# An antibody Fv against a mycobacterial DoxX family protein

The surface this Fv covers on its target, a DoxX family protein from Mycobacteriaceae, runs along a short helical stretch, through a loop and into the next helix. Phenylalanine, proline and leucine make one part of it hydrophobic, while a glutamate and an arginine mark a more polar part.

Target sequence: MADRDSDKDSKVLKLSGLLLAATGLSHLAAPTFWEPLVSGVFPDNTRNHVYVNGGIETALGVGLAARRTRKFAVVGLLAYTAYLVATAVRSRST

Starting Fv: VH: QVQLVQSGAEVKKPGASVKVSCKASGYTSIFDTMHWVRQAPGQGLEWMGYILPYYGIIKYNEKFRGKATMTSDTSASTAYMELSSLRSDDTAVYYCARATYAPEFSIYWGQGTTVTVSS VL: DIVMTQSPSTLSASVGDRVTITCKASQDVDGYHAWYQQKPGKAPKLLISDLSGRISGVPSRFSGSGSGTEFTLTISSLQPDDFATYFCQQFYDAKWTFGQGTKLEIK

In silico complex, binder last:
């Protein structure tokens, strides 16, 4: 069964993964731009977190773009987002 | 082109507080950072911290934590810096400076606000 | 913190001279530095940044160079308006630091 809706969803997820990977790579290329934003989540050692988050986002983006790894990347992205939100909440309360 | 206009000079007694304002006009972006920098008489420039007004993100130089409080009013395009429990060694010119990243990177400075603390 | 160290602290020169001010960072700042001019009673004026080069309206006699931890500001032919204090700045991290300043005086 050639499911046209499944093919469209795969293309959307591939493009979304590539955009996420580009965002991740931009952390490595322009860390000074990202550092003030990242400081809201990670107020200490912020530059290293810019690099680490960039690496994670690149890996998740690549994983989302490839059908083979997509399911794992979706789970990873949900866990990563929850981690960032929880960390941001804790940093604002201190 | 961004212009930053700060509130006027203040003379205060020790123990008082002061709130300096910095109004931005011209092209601005939600990614711009607003920094505060002080210059004591005859001294160099000392960074106090920054605020990202649209994100509510604030970073203080630890030297000024508890002394300075940075806030903003995005609807008025105005940043504020309040200094509490003023001492004579808080006498300085206080500058706001805005880092912009589009269309190109630049740093714009306000004219400075002189705060004089005299006993 | 990234320390910016300027030399010299004071520089005496004549109109027409070529002068160079040096700034040394305590760590590699990936070139992210800026130079300012400040006259008494005035805010610092941005002259040059690594990202945008010489700022619009700054005379071409001002130039910046350097890499790694060492940066220079050069004024190729001093004019009377150039006698002021000059600061370097790093903006590699968002926790800005400035050099202690170089006072450029008329000889």
């Amino acid at each position: 069964m050639a499911d046209r809706d499944s093919d469209k969803d795969s293309k959307v997820l591939k493009l979304s993964g590539l955009l996420l990977a580009a965002t991740g790579l931009s952390h490595l290329a322009a860390p000074t731009f990202w550092e003030p934003l990242v400081s809201g989540v990670f107020p200490d050692n912020t530059r290293n977190h810019v690099y680490v988050n960039g690496g994670i986002e690149t890996a998740l983006g690549v994983g989302l773009a490839a059908r083979r790894t997509r399911k794992f990347a979706v789970v990873g992205l949900l866990a990563y987002t929850a981690y960032l939100v929880a960390t941001a909440v804790r940093s604002r309360s201190t | 082109q961004v212009q930053l206009v700060q509130s006027g000079a203040e003379v205060k007694k020790p123990g008082a507080s002061v709130k300096v304002s910095c109004k931005a006009s011209g092209y601005t972006s939600i990614f711009d950072t607003m920094h505060w920098v002080r210059q004591a008489p005859g001294q160099g420039l000392e960074w106090m911290g920054y605020i990202l007004p649209y994100y509510g993100i604030i970073k203080y130089n630890e030297k000024f934590r508890g002394k300075a409080t940075m806030t903003s009013d995005t609807s008025a395009s105005t940043a504020y810096m309040e200094l509490s429990s003023l001492r004579s060694d808080d006498t300085a010119v206080y500058y706001c400076a805005r880092a912009t990243y589009a269309p190109e990177f630049s740093i714009y400075w306000g004219q400075g606000t002189t705060v004089t603390v005299s006993s | 913190d990234i320390v910016m160290t300027q030399s010299p602290s004071t520089l005496s020169a004549s109109v027409g001279d070529r002068v160079t001010i040096t700034c040394k960072a305590s760590q590699d700042v990936d070139g992210y530095h800026a130079w300012y001019q400040q006259k008494p009673g005035k805010a610092p004026k941005l002259l040059i940044s690594d990202l945008s080069g010489r700022i619009s309206g700054v005379p071409s006699r001002f130039s910046g160079s350097g890499s790694g931890t060492e940066f220079t500001l050069t004024i190729s032919s001093l004019q009377p308006d150039d006698f002021a204090t000059y600061f370097c700045q790093q903006f590699y991290d968002a926790k800005w630091t400035f050099g202690q300043g170089t006072k450029l005086e008329i000889k």

Binder residues carry H: or L: for the heavy or light chain, and target residues have no prefix. Numbering is sequential along each chain rather than by an antibody scheme. All structures and outcomes here come from comparing predicted complexes, and none is measured.

At the start, H:Thr33, H:Tyr50 and H:Leu52 surround Pro36, while H:Phe31, H:Leu52, H:Tyr55 and H:Ile57 cover Leu37. H:Phe31 and H:Tyr101 lie against Phe33. H:Tyr50 hydrogen-bonds to Ser39, H:Lys59 bonds to the Pro43 backbone, and L:Tyr92 meets Arg47.

## CDR-H3, CDR-H1 and the contact with Arg47

Design 1 combines H:Ala102Phe with L:Tyr92His, and predicted binding goes up. H:Phe102 reaches Phe33, where the alanine had no steady contact. L:His92 still lies against Arg47 but loses the backbone hydrogen bond, while L:Asp30 gains a salt bridge to that arginine. H:Tyr50 shifts its bond to the Pro36 backbone, and H:Lys59 takes up Ser39. Either edit could be responsible, and both are carried forward.

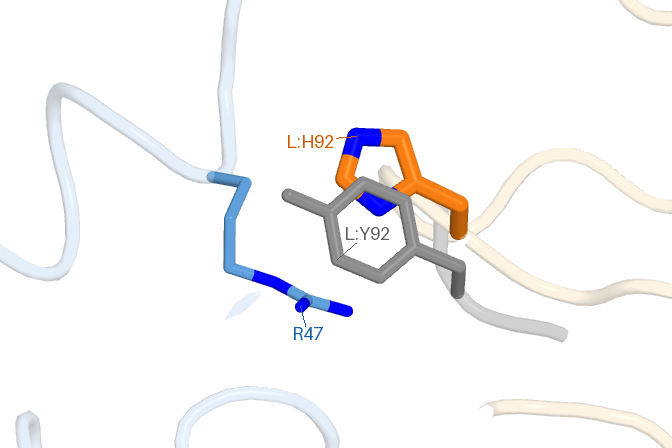
L:Tyr92His beside Arg47, with the old binder laid onto the new pose, the old side chain gray, the new one orange and the target residue blue. Each close-up shows one of several predicted models, with close polar atoms joined by dashes; a bond that most other predictions lack is treated as absent in the text.

After H:Ala99Phe, H:Phe102Gly, H:Glu104Lys and L:Leu51Ile, the modelled binding of design 2 is worse than that of the best design so far. H:Phe99 picks up Thr32, but L:Ile51 lets go of it, and H:Gly102 no longer reaches Phe33. H:104 makes no steady contact with either charge. The lost packing, along with the loss of the L:Asp30 salt bridge, may outweigh the new contacts.

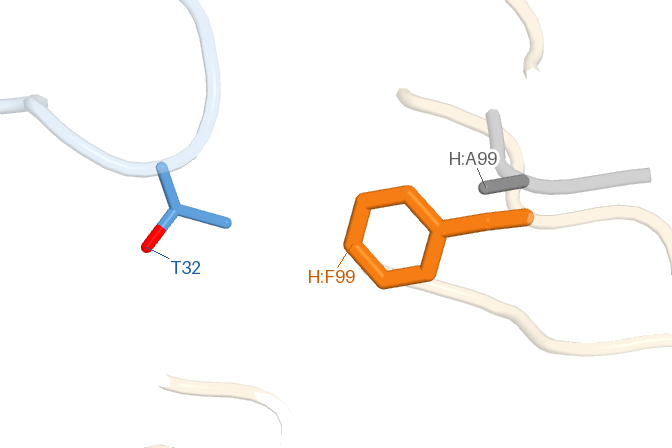
H:Ala99Phe beside the target's Thr32.

In design 3, the H:Thr33Phe and L:His92Asp substitutions sharply reduce predicted affinity. The complex has no reliable pose, so any explanation rests on the old contacts. A phenyl ring may be too large where the threonine met Pro36, and aspartate, despite its complementary charge, offers Arg47 little surface to lie against.

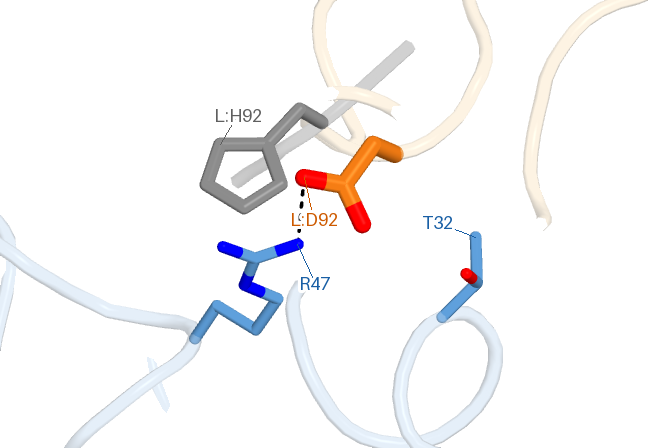
L:His92Asp with the target's Thr32 and Arg47.

With H:Phe31Ile and L:His92Trp, design 4 is predicted to be about on par with the best design so far. H:Ile31 keeps the contact with Phe33. L:Trp92 spans Pro31 and Arg47 and restores the backbone hydrogen bond, but the L:Asp30 salt bridge goes. The gains and losses may cancel, and neither edit is kept.

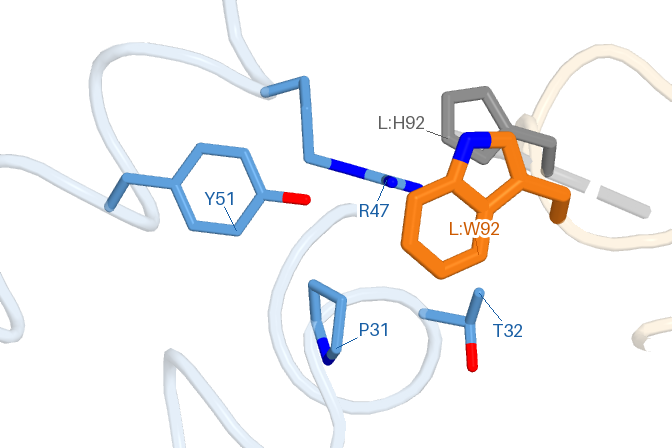
L:His92Trp among Pro31, Thr32, Arg47 and Tyr51, with the old binder laid onto the new pose.

## CDR-H2 and CDR-L3 along the helix and loop

Swapping in H:Ile57Leu and L:Asp93Leu is expected to leave design 5 a much weaker binder. No dependable pose emerges. H:Ile57 had covered Leu37 and Gly40, while L:Asp93 had touched Thr46 and hydrogen-bonded to the Arg47 backbone. A leucine side chain cannot make that bond, which is a plausible cost, though the changed branching at H:57 may also matter.

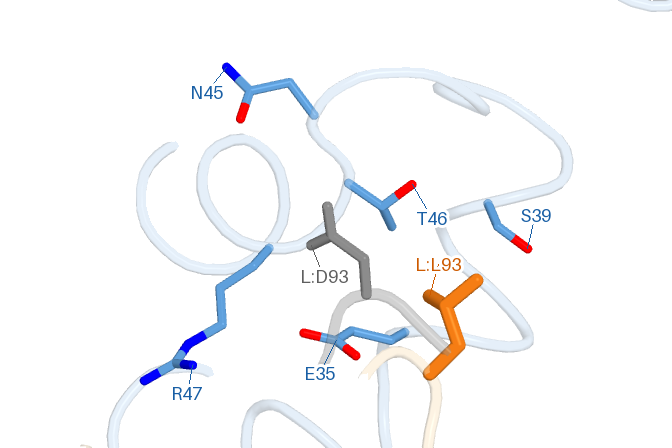
L:Asp93Leu with Glu35, Asn45, Thr46 and Arg47.

Checked in silico, design 6, with H:Ser29Phe and L:His92Tyr, looks like a downgrade. H:29 has no steady contact before or after. L:Tyr92 regains its backbone bond to Arg47, but the arginine loses both the L:Asp30 salt bridge and its packing with L:Tyr32. This suggests that the whole arrangement around Arg47 matters more than any single bond.

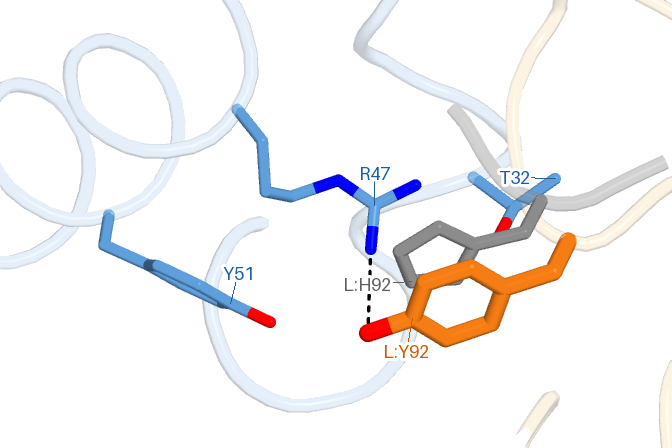
L:His92Tyr near Thr32, Arg47 and Tyr51, with the old binder laid onto the new pose.

Design 7 pairs H:Leu52Asp with L:His92Tyr, and predicted binding drops steeply. The Fv can no longer be placed with confidence. Since L:Tyr92 allows a defined pose in design 6, suspicion falls on H:Asp52, which would put a charge against Pro36 and Leu37, where nonpolar side chains cannot replace the water it sheds.

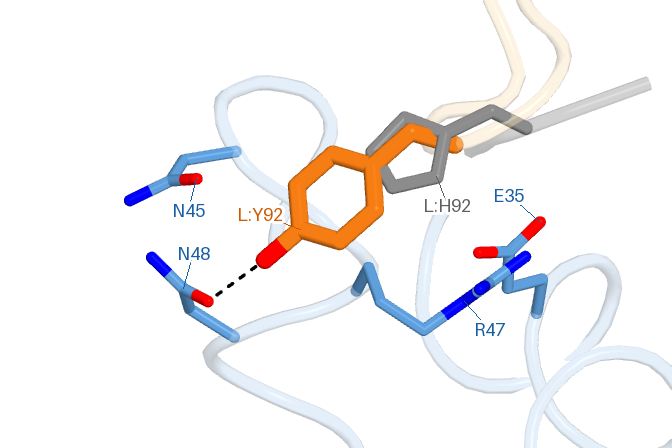
L:His92Tyr with Glu35, Asn45, Arg47 and Asn48.

Computed binding after H:Tyr50Lys and H:Lys59Ser, in design 8, is far worse than that of the best design so far. The pose is again uncertain. H:Tyr50 had rested on Pro36 and bonded to its backbone, and H:Lys59 had linked Ser39 with the Pro43 backbone. Lysine lacks the flat face that suits a proline ring, and serine is probably too short to reach the loop.

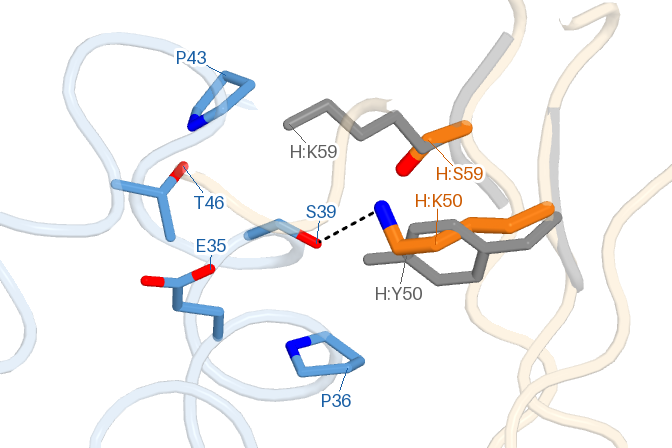
H:Tyr50Lys and H:Lys59Ser around Pro36, Ser39 and Pro43.

The substitutions of design 9, H:Thr33Met, H:Leu52Met, H:Ile57Met and L:His92Trp, greatly reduce modelled affinity. There is no trustworthy pose to inspect. The tryptophan is tolerated in design 4, which points toward the methionines. They replace compact, branched residues over Pro36, Leu37 and Gly40 with longer, flexible ones, so hydrophobicity alone may not suffice here.

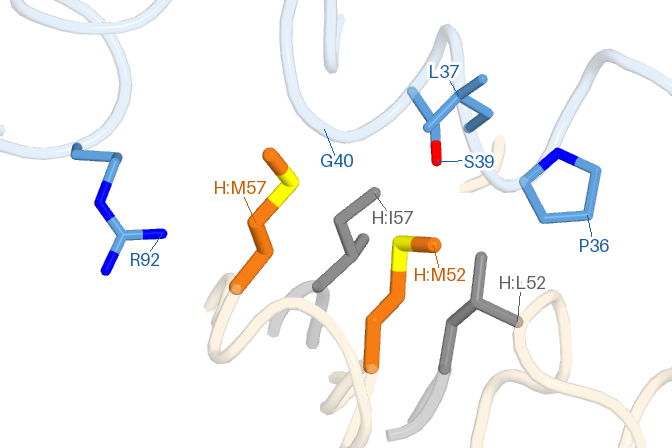
H:Ile57Met and H:Leu52Met near Pro36, Leu37, Gly40 and Arg92.

## The light chain around Glu35 and Arg47

Design 10, carrying H:Phe102Ser, L:Tyr32Thr, L:His92Tyr and L:Ala94Gly, is predicted to be a better binder than the best design so far, still design 1. H:Ser102 gives up Phe33, L:Thr32 only grazes Thr32 and Arg47, and L:Tyr92 stays against Arg47. L:Gly94 keeps its backbone bond to Glu35 but loses the packing on Glu35 and Pro36.

The edited positions mostly lose contact, so they do not explain the gain. It may come from their neighbours settling: L:Asp30 adds a backbone bond to Arg47, L:Asp93 touches Asn45, and H:Phe31 regains Leu37. All four edits are carried forward.

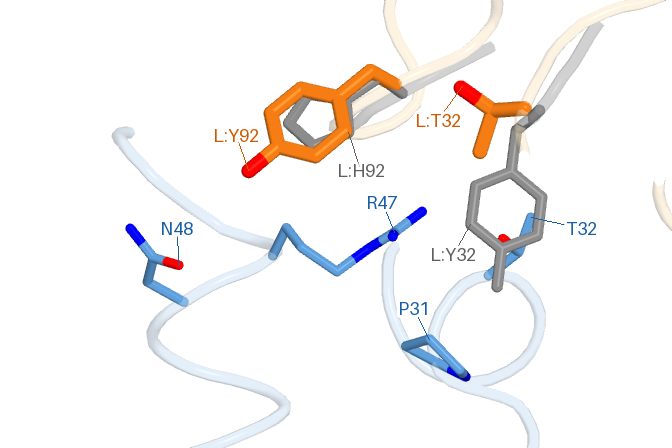
L:Tyr32Thr and L:His92Tyr with the target's Pro31, Thr32, Arg47 and Asn48.

Introducing H:Phe31Lys and L:Gly94Gln is expected to make design 11 a weaker binder. H:Lys31 holds Phe33 but loses Leu37. L:Gln94 adds packing on Glu35 and Pro36 and a bond to the Thr32 backbone, while L:Asp30 loses its backbone bond to Arg47. The contacts do not settle the cause; a charge beside the hydrophobic patch and crowding at L:94 are both possible.

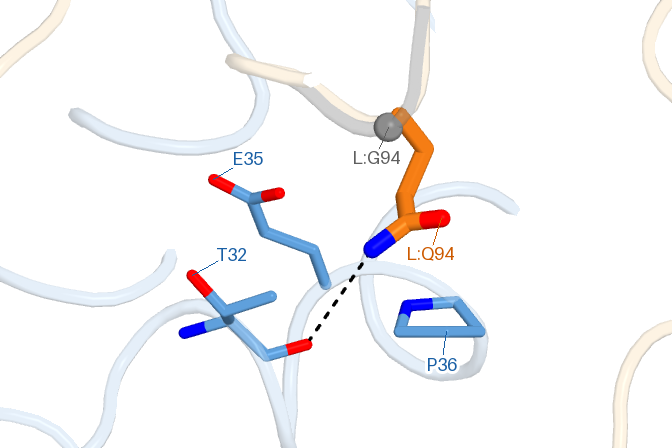
L:Gly94Gln beside Thr32, Glu35 and Pro36.

In the computed comparison, design 12, with L:Tyr92Asp and L:Asp93Asn, looks like a large step down. L:Asp92 leaves Arg47 and merely brushes Glu35. L:Asn93 keeps the hydrogen bonds and removes a like charge near Glu35, but loses Asn45. As in design 3, losing the ring at L:92 is a reasonable suspect, although neither design isolates it.

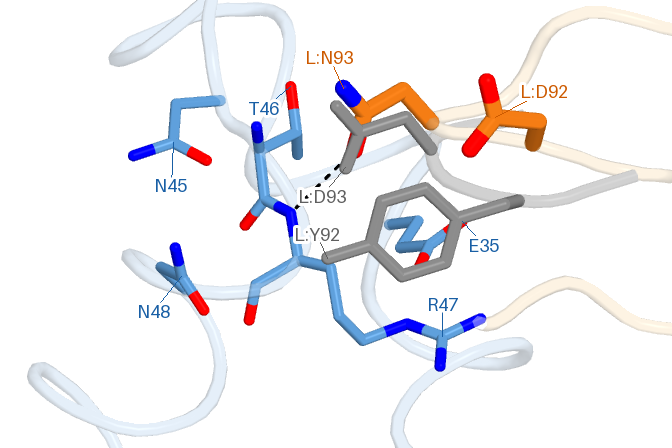
L:Asp93Asn and L:Tyr92Asp with Glu35, Asn45, Thr46 and Arg47.

Design 13 makes the edits H:Lys59Met and L:Asp93Pro, and predicted binding falls a long way. H:Met59 touches Ser39 but cannot bond to the Pro43 backbone. L:Pro93 rests on Glu35 and Thr46 without any of the aspartate's hydrogen bonds, and L:Gly94 loses its bond to Glu35 too. Proline has no amide hydrogen and restricts the backbone, so it probably disrupts this network.

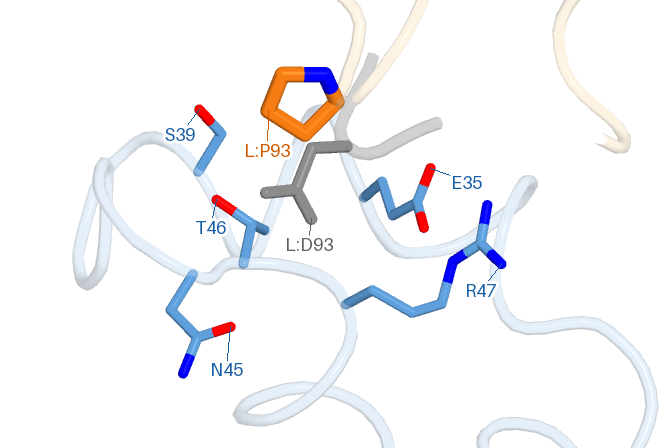
L:Asp93Pro among Glu35, Asn45, Thr46 and Arg47.

Following L:Gly31Pro and L:Lys95Pro, modelled binding in design 14 is much poorer than that of the best design so far. Neither original residue has a steady contact, and of the prolines only L:Pro31 skims Arg47. L:Tyr92 gains a backbone bond to Arg47, but L:Asp30 loses its own, and L:Asp93 loses Asn45 and its bond to Thr46. The prolines may act indirectly, by reshaping the loops that present these aspartates.

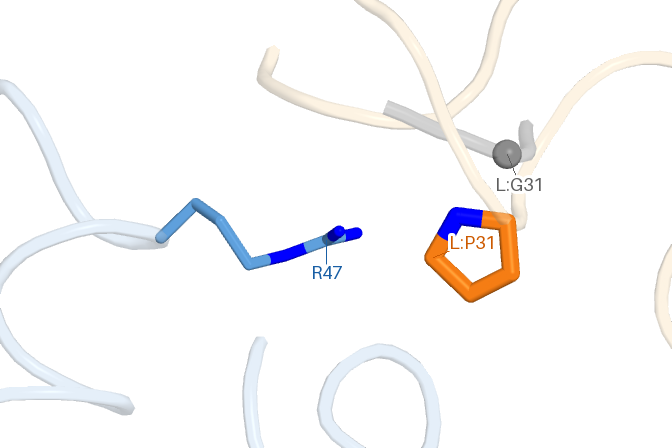
L:Gly31Pro near Arg47.

## The patch around Phe33 and Leu37, and its polar border

Together, the H:Phe31Gly, H:Leu52Asp, H:Ile57Val and L:Asp93Glu substitutions of design 15 severely reduce predicted affinity. The complex has no well-defined pose. The heavy-chain edits all remove hydrophobic surface from Leu37, and H:Asp52 repeats the charge tried in design 7. L:Glu93 preserves the charge but may be too long for the backbone bonds at Thr46 and Arg47.

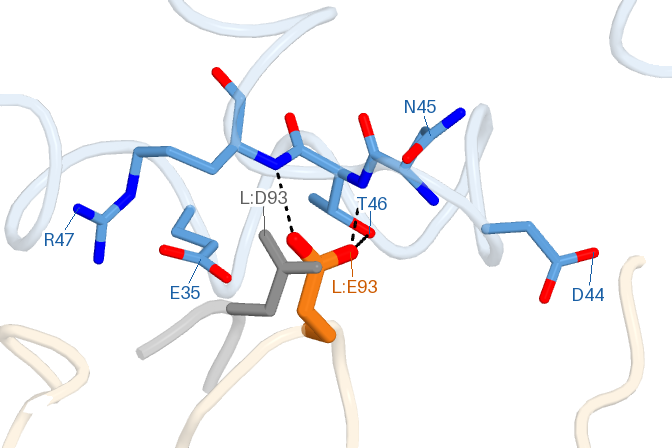
L:Asp93Glu with Glu35, Asp44, Asn45, Thr46 and Arg47.

With H:Leu52Tyr and L:Thr32Glu, design 16 is predicted to be a poorer binder than the best design so far. H:Tyr52 still covers Pro36 and Leu37, but H:Phe31 slips off Leu37. L:Glu32 gains a hydrogen bond to Thr32 and a salt bridge to Arg47, yet sits close to Glu35. That repulsion, or the extra bulk at H:52, may outweigh the new bonds.

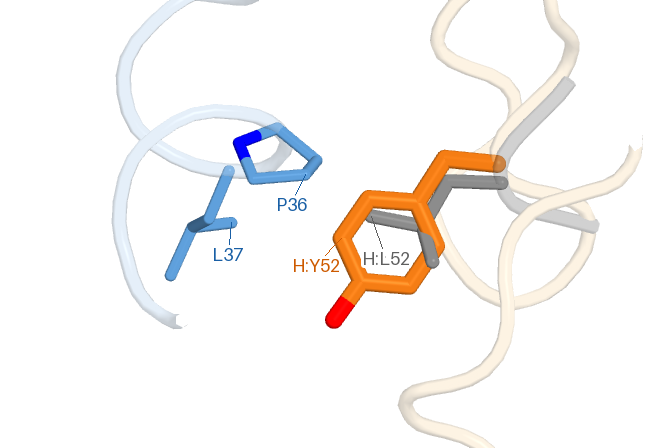
H:Leu52Tyr over Pro36 and Leu37.

Swapping in H:Ile57Phe and L:Phe91Gln is expected to leave design 17 about as good a binder as design 10. H:Phe57 keeps Leu37 and Gly40, and L:Gln91 keeps Thr32. Both sites seem to have some latitude, although H:Phe31 loses Leu37 and L:Asp93 loses Asn45. Neither edit is kept.

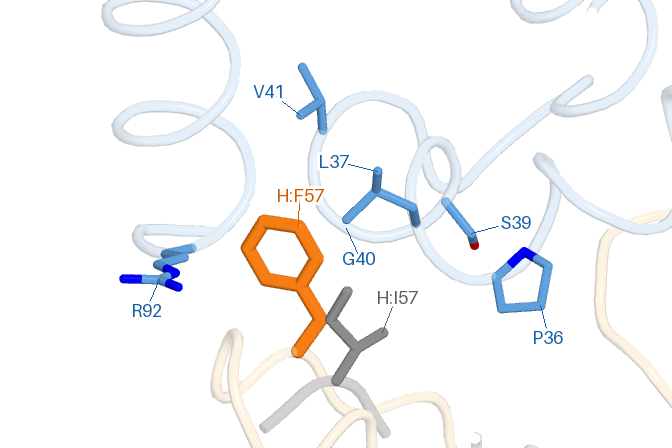
H:Ile57Phe near Leu37, Gly40, Val41 and Arg92.

Assessed in silico, design 18, with H:Phe31Asn and L:Gly94Ala, looks like an upgrade. H:Asn31 retains Phe33 and releases Leu37. L:Ala94 keeps the backbone bond to Glu35 and restores packing on Glu35 and Pro36. Arg47 gains a hydrogen bond from L:Thr32 and loses the backbone bond from L:Asp30. The alanine's methyl may fill a small space and steady the loop, but the edits cannot be separated, and both are kept.

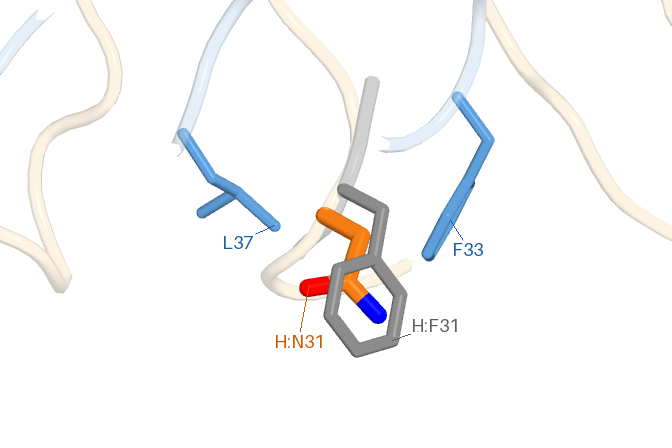
H:Phe31Asn beside Phe33 and Leu37.

## The interface as a whole

Design 18 is the best overall, with a confidently modelled interface and predicted binding far better than that of the start. It differs from the start only by H:Phe31Asn, H:Ala102Ser and L:Tyr32Thr.

Final Fv: VH: QVQLVQSGAEVKKPGASVKVSCKASGYTSINDTMHWVRQAPGQGLEWMGYILPYYGIIKYNEKFRGKATMTSDTSASTAYMELSSLRSDDTAVYYCARATYSPEFSIYWGQGTTVTVSS VL: DIVMTQSPSTLSASVGDRVTITCKASQDVDGTHAWYQQKPGKAPKLLISDLSGRISGVPSRFSGSGSGTEFTLTISSLQPDDFATYFCQQFYDAKWTFGQGTKLEIK

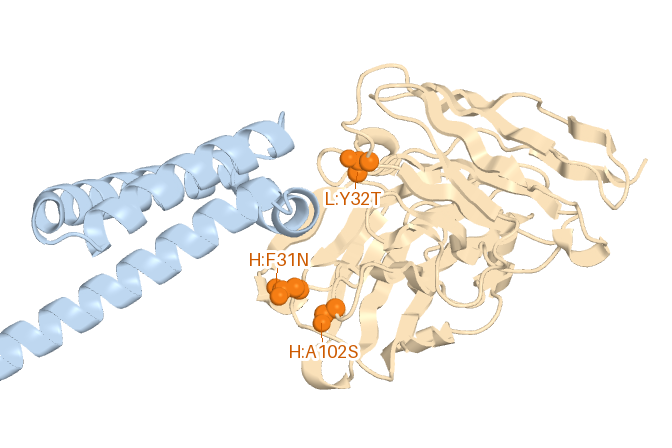
The whole final complex, with the target pale blue, the binder pale orange and the side chains that differ from the start as orange spheres.

Over the hydrophobic helix, the predictions favor a close-fitting heavy-chain surface: small H:Thr33 and aromatic H:Tyr50 on Pro36, H:Leu52 across Pro36 and Leu37, H:Tyr55 on Leu37, and H:Tyr101 on Phe33. H:57 accepts isoleucine or phenylalanine, H:31 need not be aromatic, and H:Lys59 supplies a long hydrogen-bond donor for Ser39 and Pro43.

On the polar side, they favor a ring at L:92 against Arg47, with L:Asp30 providing the salt bridge and a small, neutral L:Thr32 alongside. L:Leu51 and L:Phe91 cover the target's Thr32. L:Asp93 bonds to the Thr46 and Arg47 backbone and is favored despite the nearby Glu35, while a small residue at L:94, alanine in the best design, fits against Glu35 and Pro36.

The predictions weigh against aspartate at H:52 or L:92, bulk at H:33, replacing L:Asp93 or the H:Tyr50 and H:Lys59 pair, and prolines in the light-chain contact loops. Because every design changes several residues at once, each of these preferences remains an inference.